The target is the endodeoxyribonuclease RusA from Hyphomicrobiales.

Target sequence: MIRLELPFPPSVNAMYANGGNKRGRHKTARYKAWMTEAGYRIKDSHRQGLREYSLSVAVKRPDKRCRDIDNLVKPINDLLQGSGIIKNDSHCEQLTLSWDSTLNCECLVCVEPFQLTSREDDHHGERCQ

Starting nanobody, numbered sequentially along the chain: QVQLVESGGGLVQAGGSLTLSCVASGRTSSLKMVGWFRQAPGKEREFVAAILIFIDDINYADSVKGRFTISRDDAKNTVYLQMNSLKPEETAVYYCAAAEYWSERFRRRNFSYWGQGTQVTVSS

The predicted pose of the binder on its target:
């Protein structure tokens, strides 16, 4: 199991902005700053290149505003993929996501290998590469 | 595997400018960062600049901020280092380096692929 204590992630809505003369969307300064700080918390022992994985995310509420917790997952998966913890974020087989006021950190991320099956079946999961 | 080939080194007067190129070939789609290191005689190889390809971010060593610019051309698989206002102490072999994951620590060990180096000599 890979365990990361991260800063409070930006929502997916805060990852991209449309500029006046840019082609498509840009990653925001907030997203880049979060990735930088989170990246400092990654050790070489975390870079395991997991294929199929289970992701558990517990987040401490930073304030009393209404927030959609599912909007916090994308930057975490971007970090996991870009830092070499996982091979591809399309291989997330299980996601657990919760608010947890008892955390000692802003965001607790746990990643572990996922077993697709324990049976000798010929079923093969379709994978995005 | 990835191969990196540097070019553009040479002799330049202090205060002058020079552009280095690094052409990448092989399995280049797996790269998450590409950058430049330099090694002066008798010194350790030190970080100069890098592009964090995955997040479209750029980092410079403090000693070169404002004078050096790193850029890339994806169509040519090429990374450039534009060096302006060069100083004699920047005489070194400049190495292109790349990694299949990004890291904020920009240490030699975080880069798995290296070019052969190109000599830059800055005369006073």
């Amino acid at each position: 199991m890979i365990r990361l204590e991260l800063p409070f992630p930006p929502s997916v809505n805060a990852m991209y902005a449309n500029g006046g003369n840019k082609r498509g969307r840009h990653k925001t300064a907030r997203y880049k700053a979060w990735m930088t700080e989170a990246g400092y918390r990654i050790k070489d022992s975390h870079r395991q290149g997991l294929r199929e994985y289970s992701l558990s995310v517990a987040v401490k509420r930073p304030d009393k505003r209404c927030r959609d917790i599912d909007n916090l997952v994308k930057p975490i998966n971007d970090l996991l993929q870009g830092s070499g913890i996982i091979k591809n974020d399309s291989h997330c087989e299980q996601l657990t996501l919760s608010w947890d006021s008892t955390l000692n950190c802003e965001c607790l991320v746990c990643v572990e290998p996922f077993q697709l099956t324990s049976r000798e079946d010929d079923h093969h999961g379709e994978r995005c590469q | 595997q990835v191969q990196l080939v540097e070019s553009g080194g040479g002799l330049v007067q202090a205060g002058g400018s020079l552009t280095l190129s690094c052409v990448a070939s092989g399995r280049t789609s797996s790269l998450k960062m590409v950058g430049w290191f330099r090694q002066a005689p008798g010194k350790e190889r030190e970080f100069v600049a890098a592009i964090l390809i995955f997040i479209d971010d750029i980092n410079y060593a403090d000693s070169v901020k404002g004078r050096f610019t790193i850029s890339r051309d994806d169509a040519k698989n090429t990374v450039y280092l534009q060096m302006n206002s060069l100083k004699p102490e920047e005489t070194a072999v400049y190495y292109c380096a790349a990694a299949e994951y990004w890291s904020e620590r920009f240490r030699r060990r975080n880069f798995s692929y290296w070019g052969q180096g190109t000599q830059v000599t800055v005369s006073s």

All structures and effects described here come from computation, and none has been measured by experiment.

## Step 1: I55W + W102S

I55W + W102S is predicted to be very damaging, and no reliable complex emerges. In the starting design, our first template, I55 in CDR2 rests on target M35. W102 in CDR3 lies against target M35, G39, L79 and G82 and hydrogen-bonds with R47 and G82. Serine cannot cover that broad, largely nonpolar surface, although the added bulk at 55 may also contribute.

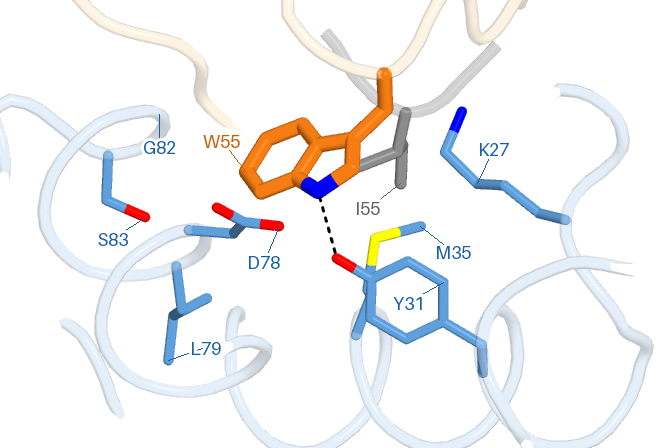
I55W near target K27, Y31 and M35, with the old side chain gray, the new one orange and target residues blue. Only one of the repeated predictions is pictured each time, with dashes for its possible hydrogen bonds; only those that persist from model to model count as bonds in the text.

## Step 2: W102N + R105F

With W102N + R105F, computed binding goes down sharply, leaving the placement uncertain. Asparagine is small and polar beside the tryptophan it replaces. Phenylalanine cannot reproduce the hydrogen bonds from CDR3's R105 to the backbone of target Y40 and I42. Either loss could matter.

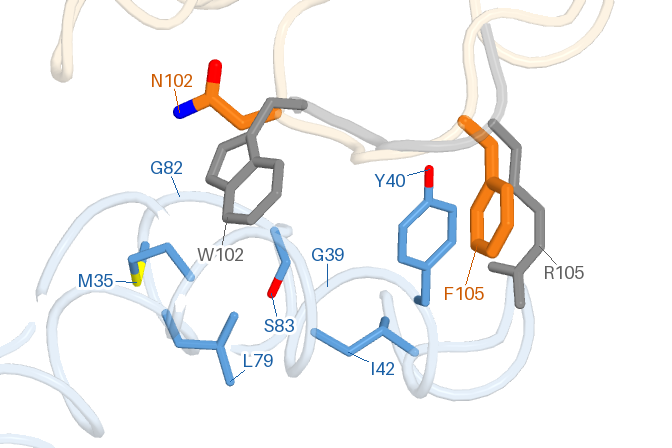
W102N + R105F, laid onto the template's pose, near target M35, Y40, I42 and G82.

## Step 3: D56W

D56W is far inferior by the score and yields no dependable model. D56 in CDR2 makes a backbone hydrogen bond to target K32, which tryptophan could in principle keep. The contacts therefore do not explain the result, though a large ring may disturb the loop.

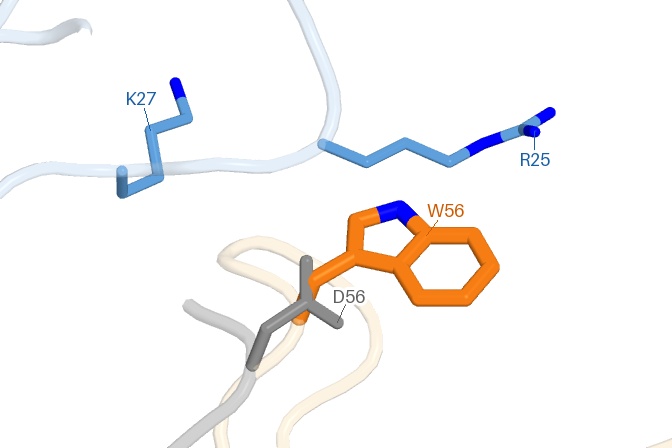
D56W near target R25 and K27.

## Step 4: I55A

Computed binding drops steeply with I55A, and the nanobody finds no settled position. Alanine's methyl group probably cannot reach target M35 as isoleucine does. Since this mutation stands alone, it suggests that position 55 needs a substantial side chain.

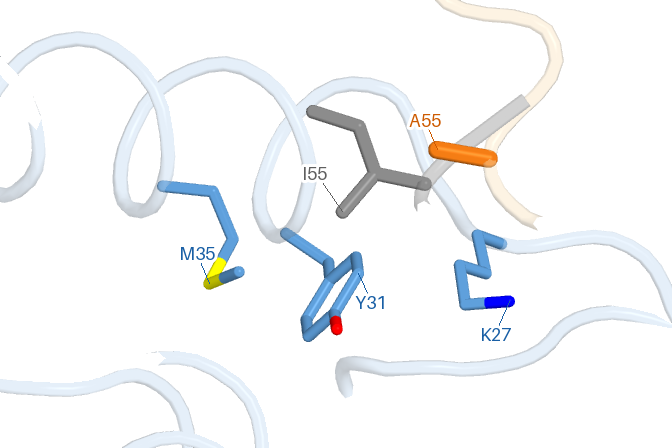
I55A, laid onto the template's pose, near target K27, Y31 and M35.

## Step 5: S103D + E104I

S103D + E104I, in CDR3, is predicted to be advantageous and becomes the template. Position 103 only grazes target R47, before and after. E104 lay against target T36, G39 and Y40, and isoleucine keeps the latter two, plausibly suiting this uncharged helix surface better than a carboxylate.

Elsewhere, binder R107 gains a salt bridge with target D44, while nearing the like-charged R47. Binder F54 loses target M35 and G82, and W102 loses G39. Neither mutation can be credited separately.

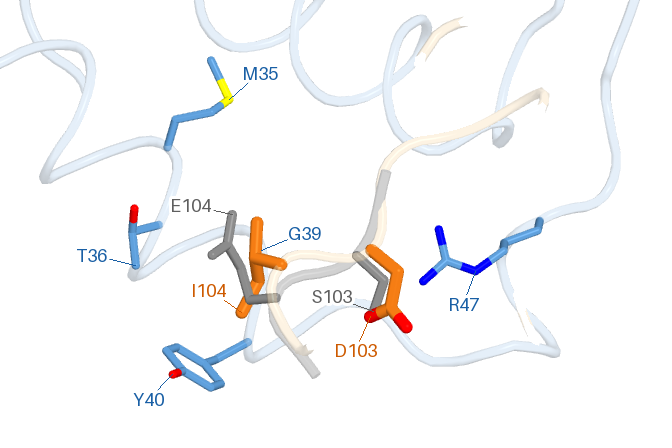
S103D + E104I near target T36, G39, Y40 and R47.

## Step 6: Y101K + W102H

Y101K + W102H is far inferior by the score, with no trustworthy arrangement of the chains. Y101 in CDR3 packs against target R47 and S83, so lysine may bring repulsion from the arginine. Histidine offers a smaller, more polar ring to target M35, D78 and G82, where W102 now sits.

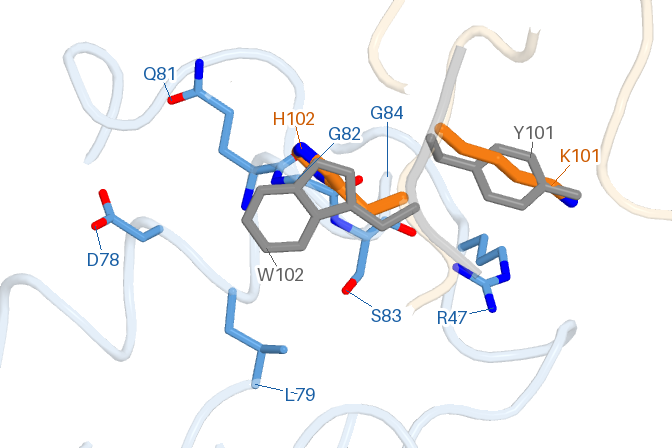
Y101K + W102H, laid onto the template's pose, near target R47, D78, G82 and S83.

## Step 7: I55W + Y101E

For I55W + Y101E, computed binding goes down heavily and the docking is unreliable. The template's I55 fits against target K27, Y31 and M35, where tryptophan may be too large. Glutamate at 101 might seem to complement target R47, but it gives up the tyrosine's packing. Either mutation could be responsible.

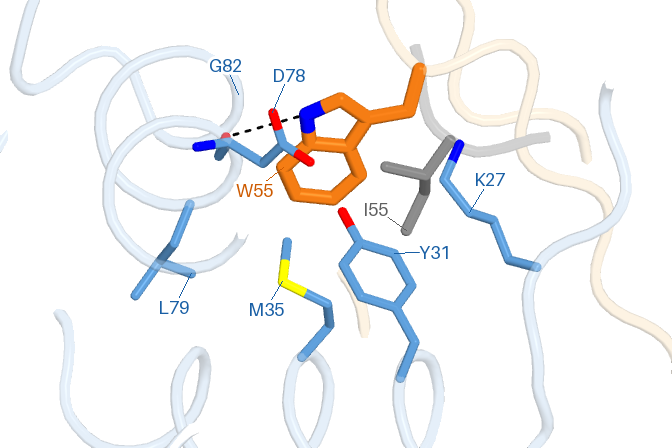
I55W near target K27, Y31 and M35.

## Step 8: R109F

R109F is predicted to be severely damaging, with no convincing complex. R109 in CDR3 forms a salt bridge with target D44, which an uncharged ring cannot make. That charge pair is probably an important anchor.

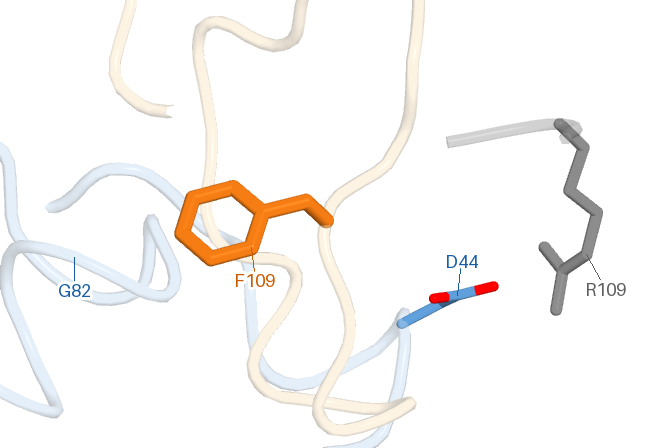
R109F, laid onto the template's pose, near target D44 and G82.

## Step 9: I55F

I55F is predicted to be tolerated, without improving on the template. Phenylalanine touches the same target K27, Y31 and M35 as isoleucine. Neighboring binder F54 gains packing on K27 and Y31 and a backbone hydrogen bond to K27. The site apparently accepts a single aromatic ring, but I55 stays.

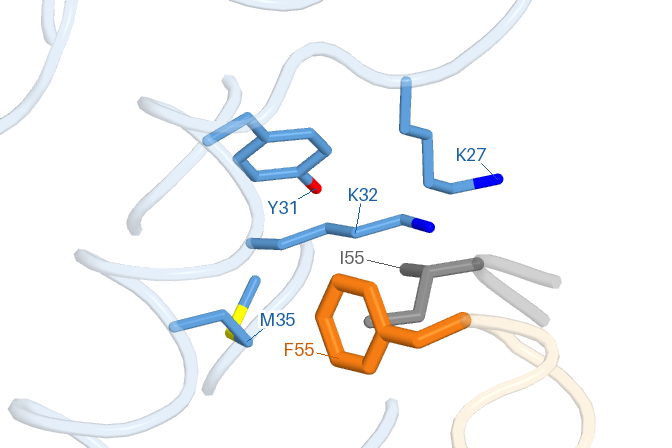
I55F near target K27, Y31, K32 and M35.

## Step 10: D57G + Y101T

D57G + Y101T leaves computed binding about level, so the template stands. D57 in CDR2 only brushes target K32, and glycine makes no lasting contact. Threonine at 101 trades target R47 for G84 while keeping S83. Binder F54, I55 and W102 pick up target M35, K32 and G39, respectively. An aromatic ring at 101 thus seems dispensable in this combination.

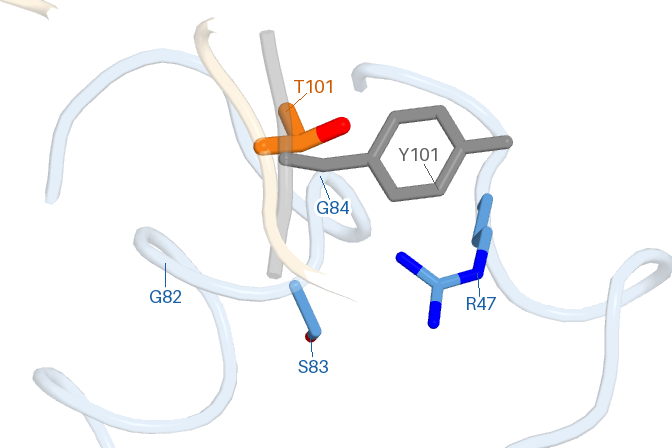
Y101T near target R47, S83 and G84.

## Step 11: R105V

R105V is roughly equal to the template by the score and is not kept. Valine loses the arginine's packing and hydrogen bond with target Y40. Meanwhile, binder D103 gains a salt bridge with target R47, F54 reaches G82, and W102 reaches L79, which may compensate. This hints that W102N was the costlier mutation in step 2, although both the template and the substitution at 105 differ.

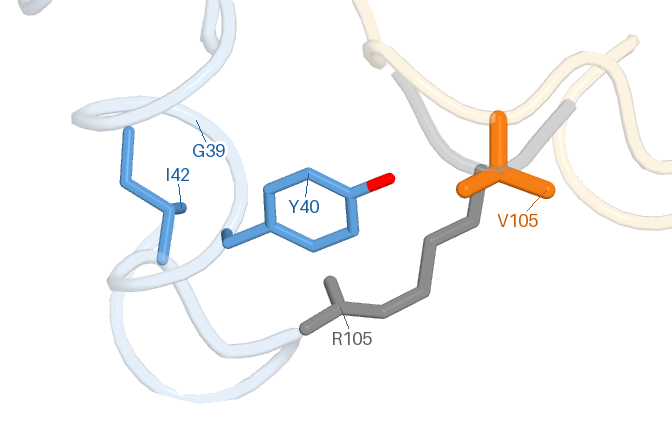
R105V near target G39, Y40 and I42.

## Step 12: F54I + D57K

With F54I + D57K, both in CDR2, computed binding goes up strongly, giving a new template. F54 touched target D78, whereas isoleucine touches both D78 and Y31. Position 57 shifts from grazing target K32 to grazing T36. Binder I55, Y101 and W102 gain target K32, G84 and G39, respectively.

The smaller, branched residue at 54 may let both loops seat more closely. However, the mutations arrive together, and the lysine's slight contact does not reveal its share.

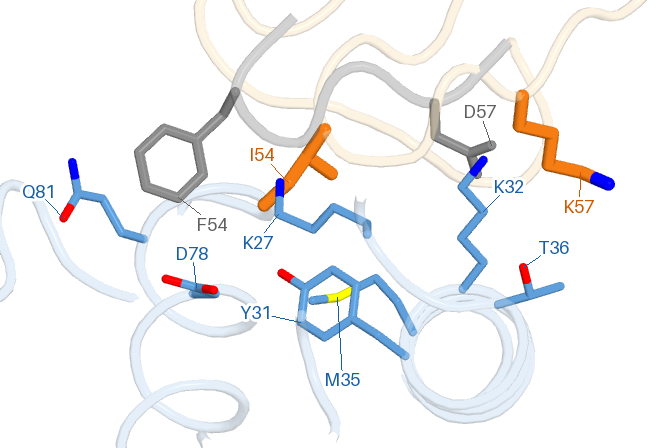
F54I + D57K near target Y31, K32, T36 and D78.

## Step 13: L52I

L52I is superior by the score and is carried forward. Neither residue at this CDR2 position touches the target consistently, so the contacts offer no explanation. Isoleucine's branching close to the backbone might help shape the loop.

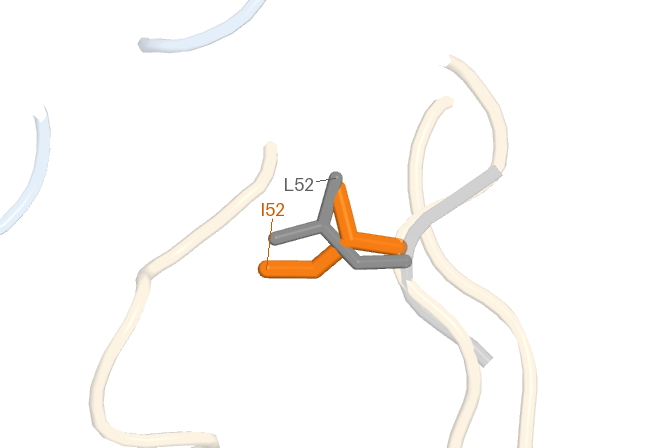
L52I, with no target residue close enough to be drawn.

## Step 14: I55L + I104H

I55L + I104H is inferior by the score, and the template is retained. Isoleucine at 55 touches target Y31, K32 and M35, but leucine keeps only M35. Histidine at 104 preserves packing on target T36, G39 and Y40 and adds a hydrogen bond to the T36 backbone.

Binder D56 and R105 gain salt bridges with target K32 and D44, respectively. Against that, binder I54 loses D78, R105 loses its hydrogen bond to Y40, and D103 approaches the like-charged D44. The new polar contacts apparently do not repay these costs.

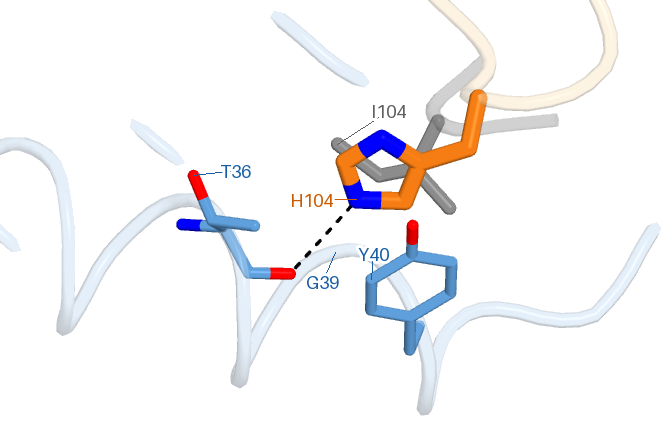
I104H near target T36, G39 and Y40.

## Step 15: I104R

I104R is predicted to be highly damaging, and no reliable placement remains. Isoleucine lies against target T36, G39 and Y40, where glutamate and histidine also gave modelled complexes. Arginine may be too long for the site, or its positive charge may be unwelcome.

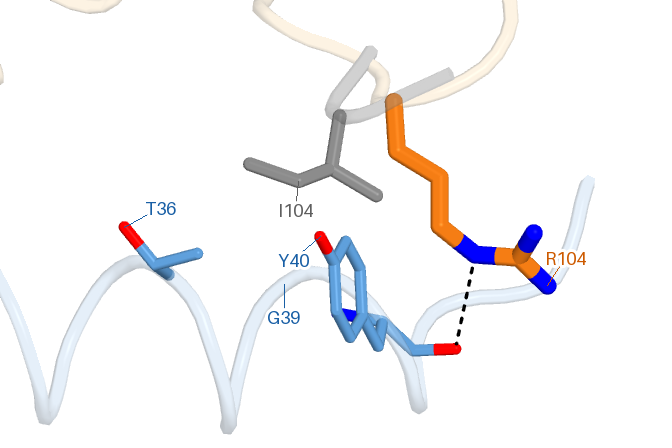
I104R near target T36, G39 and Y40.

## The final design

The best design is the template from step 13, carrying L52I + F54I + D57K + S103D + E104I. It is far superior to the start by the score, and its interface is predicted with confidence.

Final sequence: QVQLVESGGGLVQAGGSLTLSCVASGRTSSLKMVGWFRQAPGKEREFVAAIIIIIDKINYADSVKGRFTISRDDAKNTVYLQMNSLKPEETAVYYCAAAEYWDIRFRRRNFSYWGQGTQVTVSS

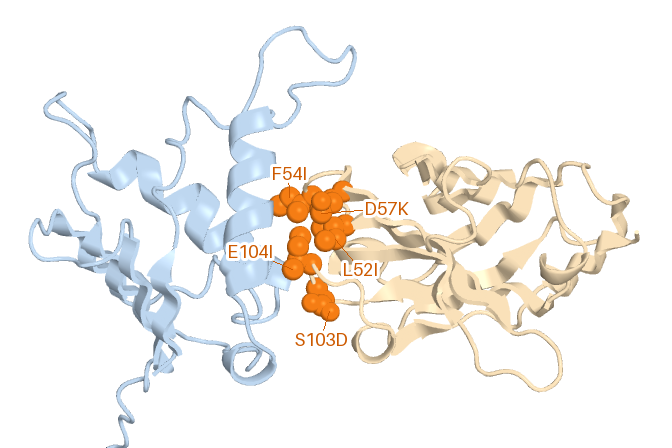
The final complex, with the target pale blue, the binder pale orange and side chains that differ from the start as orange spheres.

## What the target wants

The predictions favor a hydrophobic center with charge pairs beside it. Binder W102 covers target M35, G39, L79, G82 and S83 and makes backbone hydrogen bonds with R47 and G82. Every smaller replacement fares badly, though each comes with a second mutation.

Position 55 favors isoleucine or phenylalanine against target Y31 and M35. The best design also uses I54 against target Y31 and D78, and I104 against T36, G39 and Y40, with I52 perhaps supporting CDR2.

Among the charges, the predictions most clearly favor binder R109 opposite target D44. Binder R107 also pairs with D44, and D103 with R47. Positions 57, 101 and 105 appear more forgiving.

The models argue against alanine at 55, tryptophan at 56, arginine at 104 and phenylalanine at 109. On the weaker evidence of paired mutations, they also disfavor tryptophan at 55 and a charged residue at 101.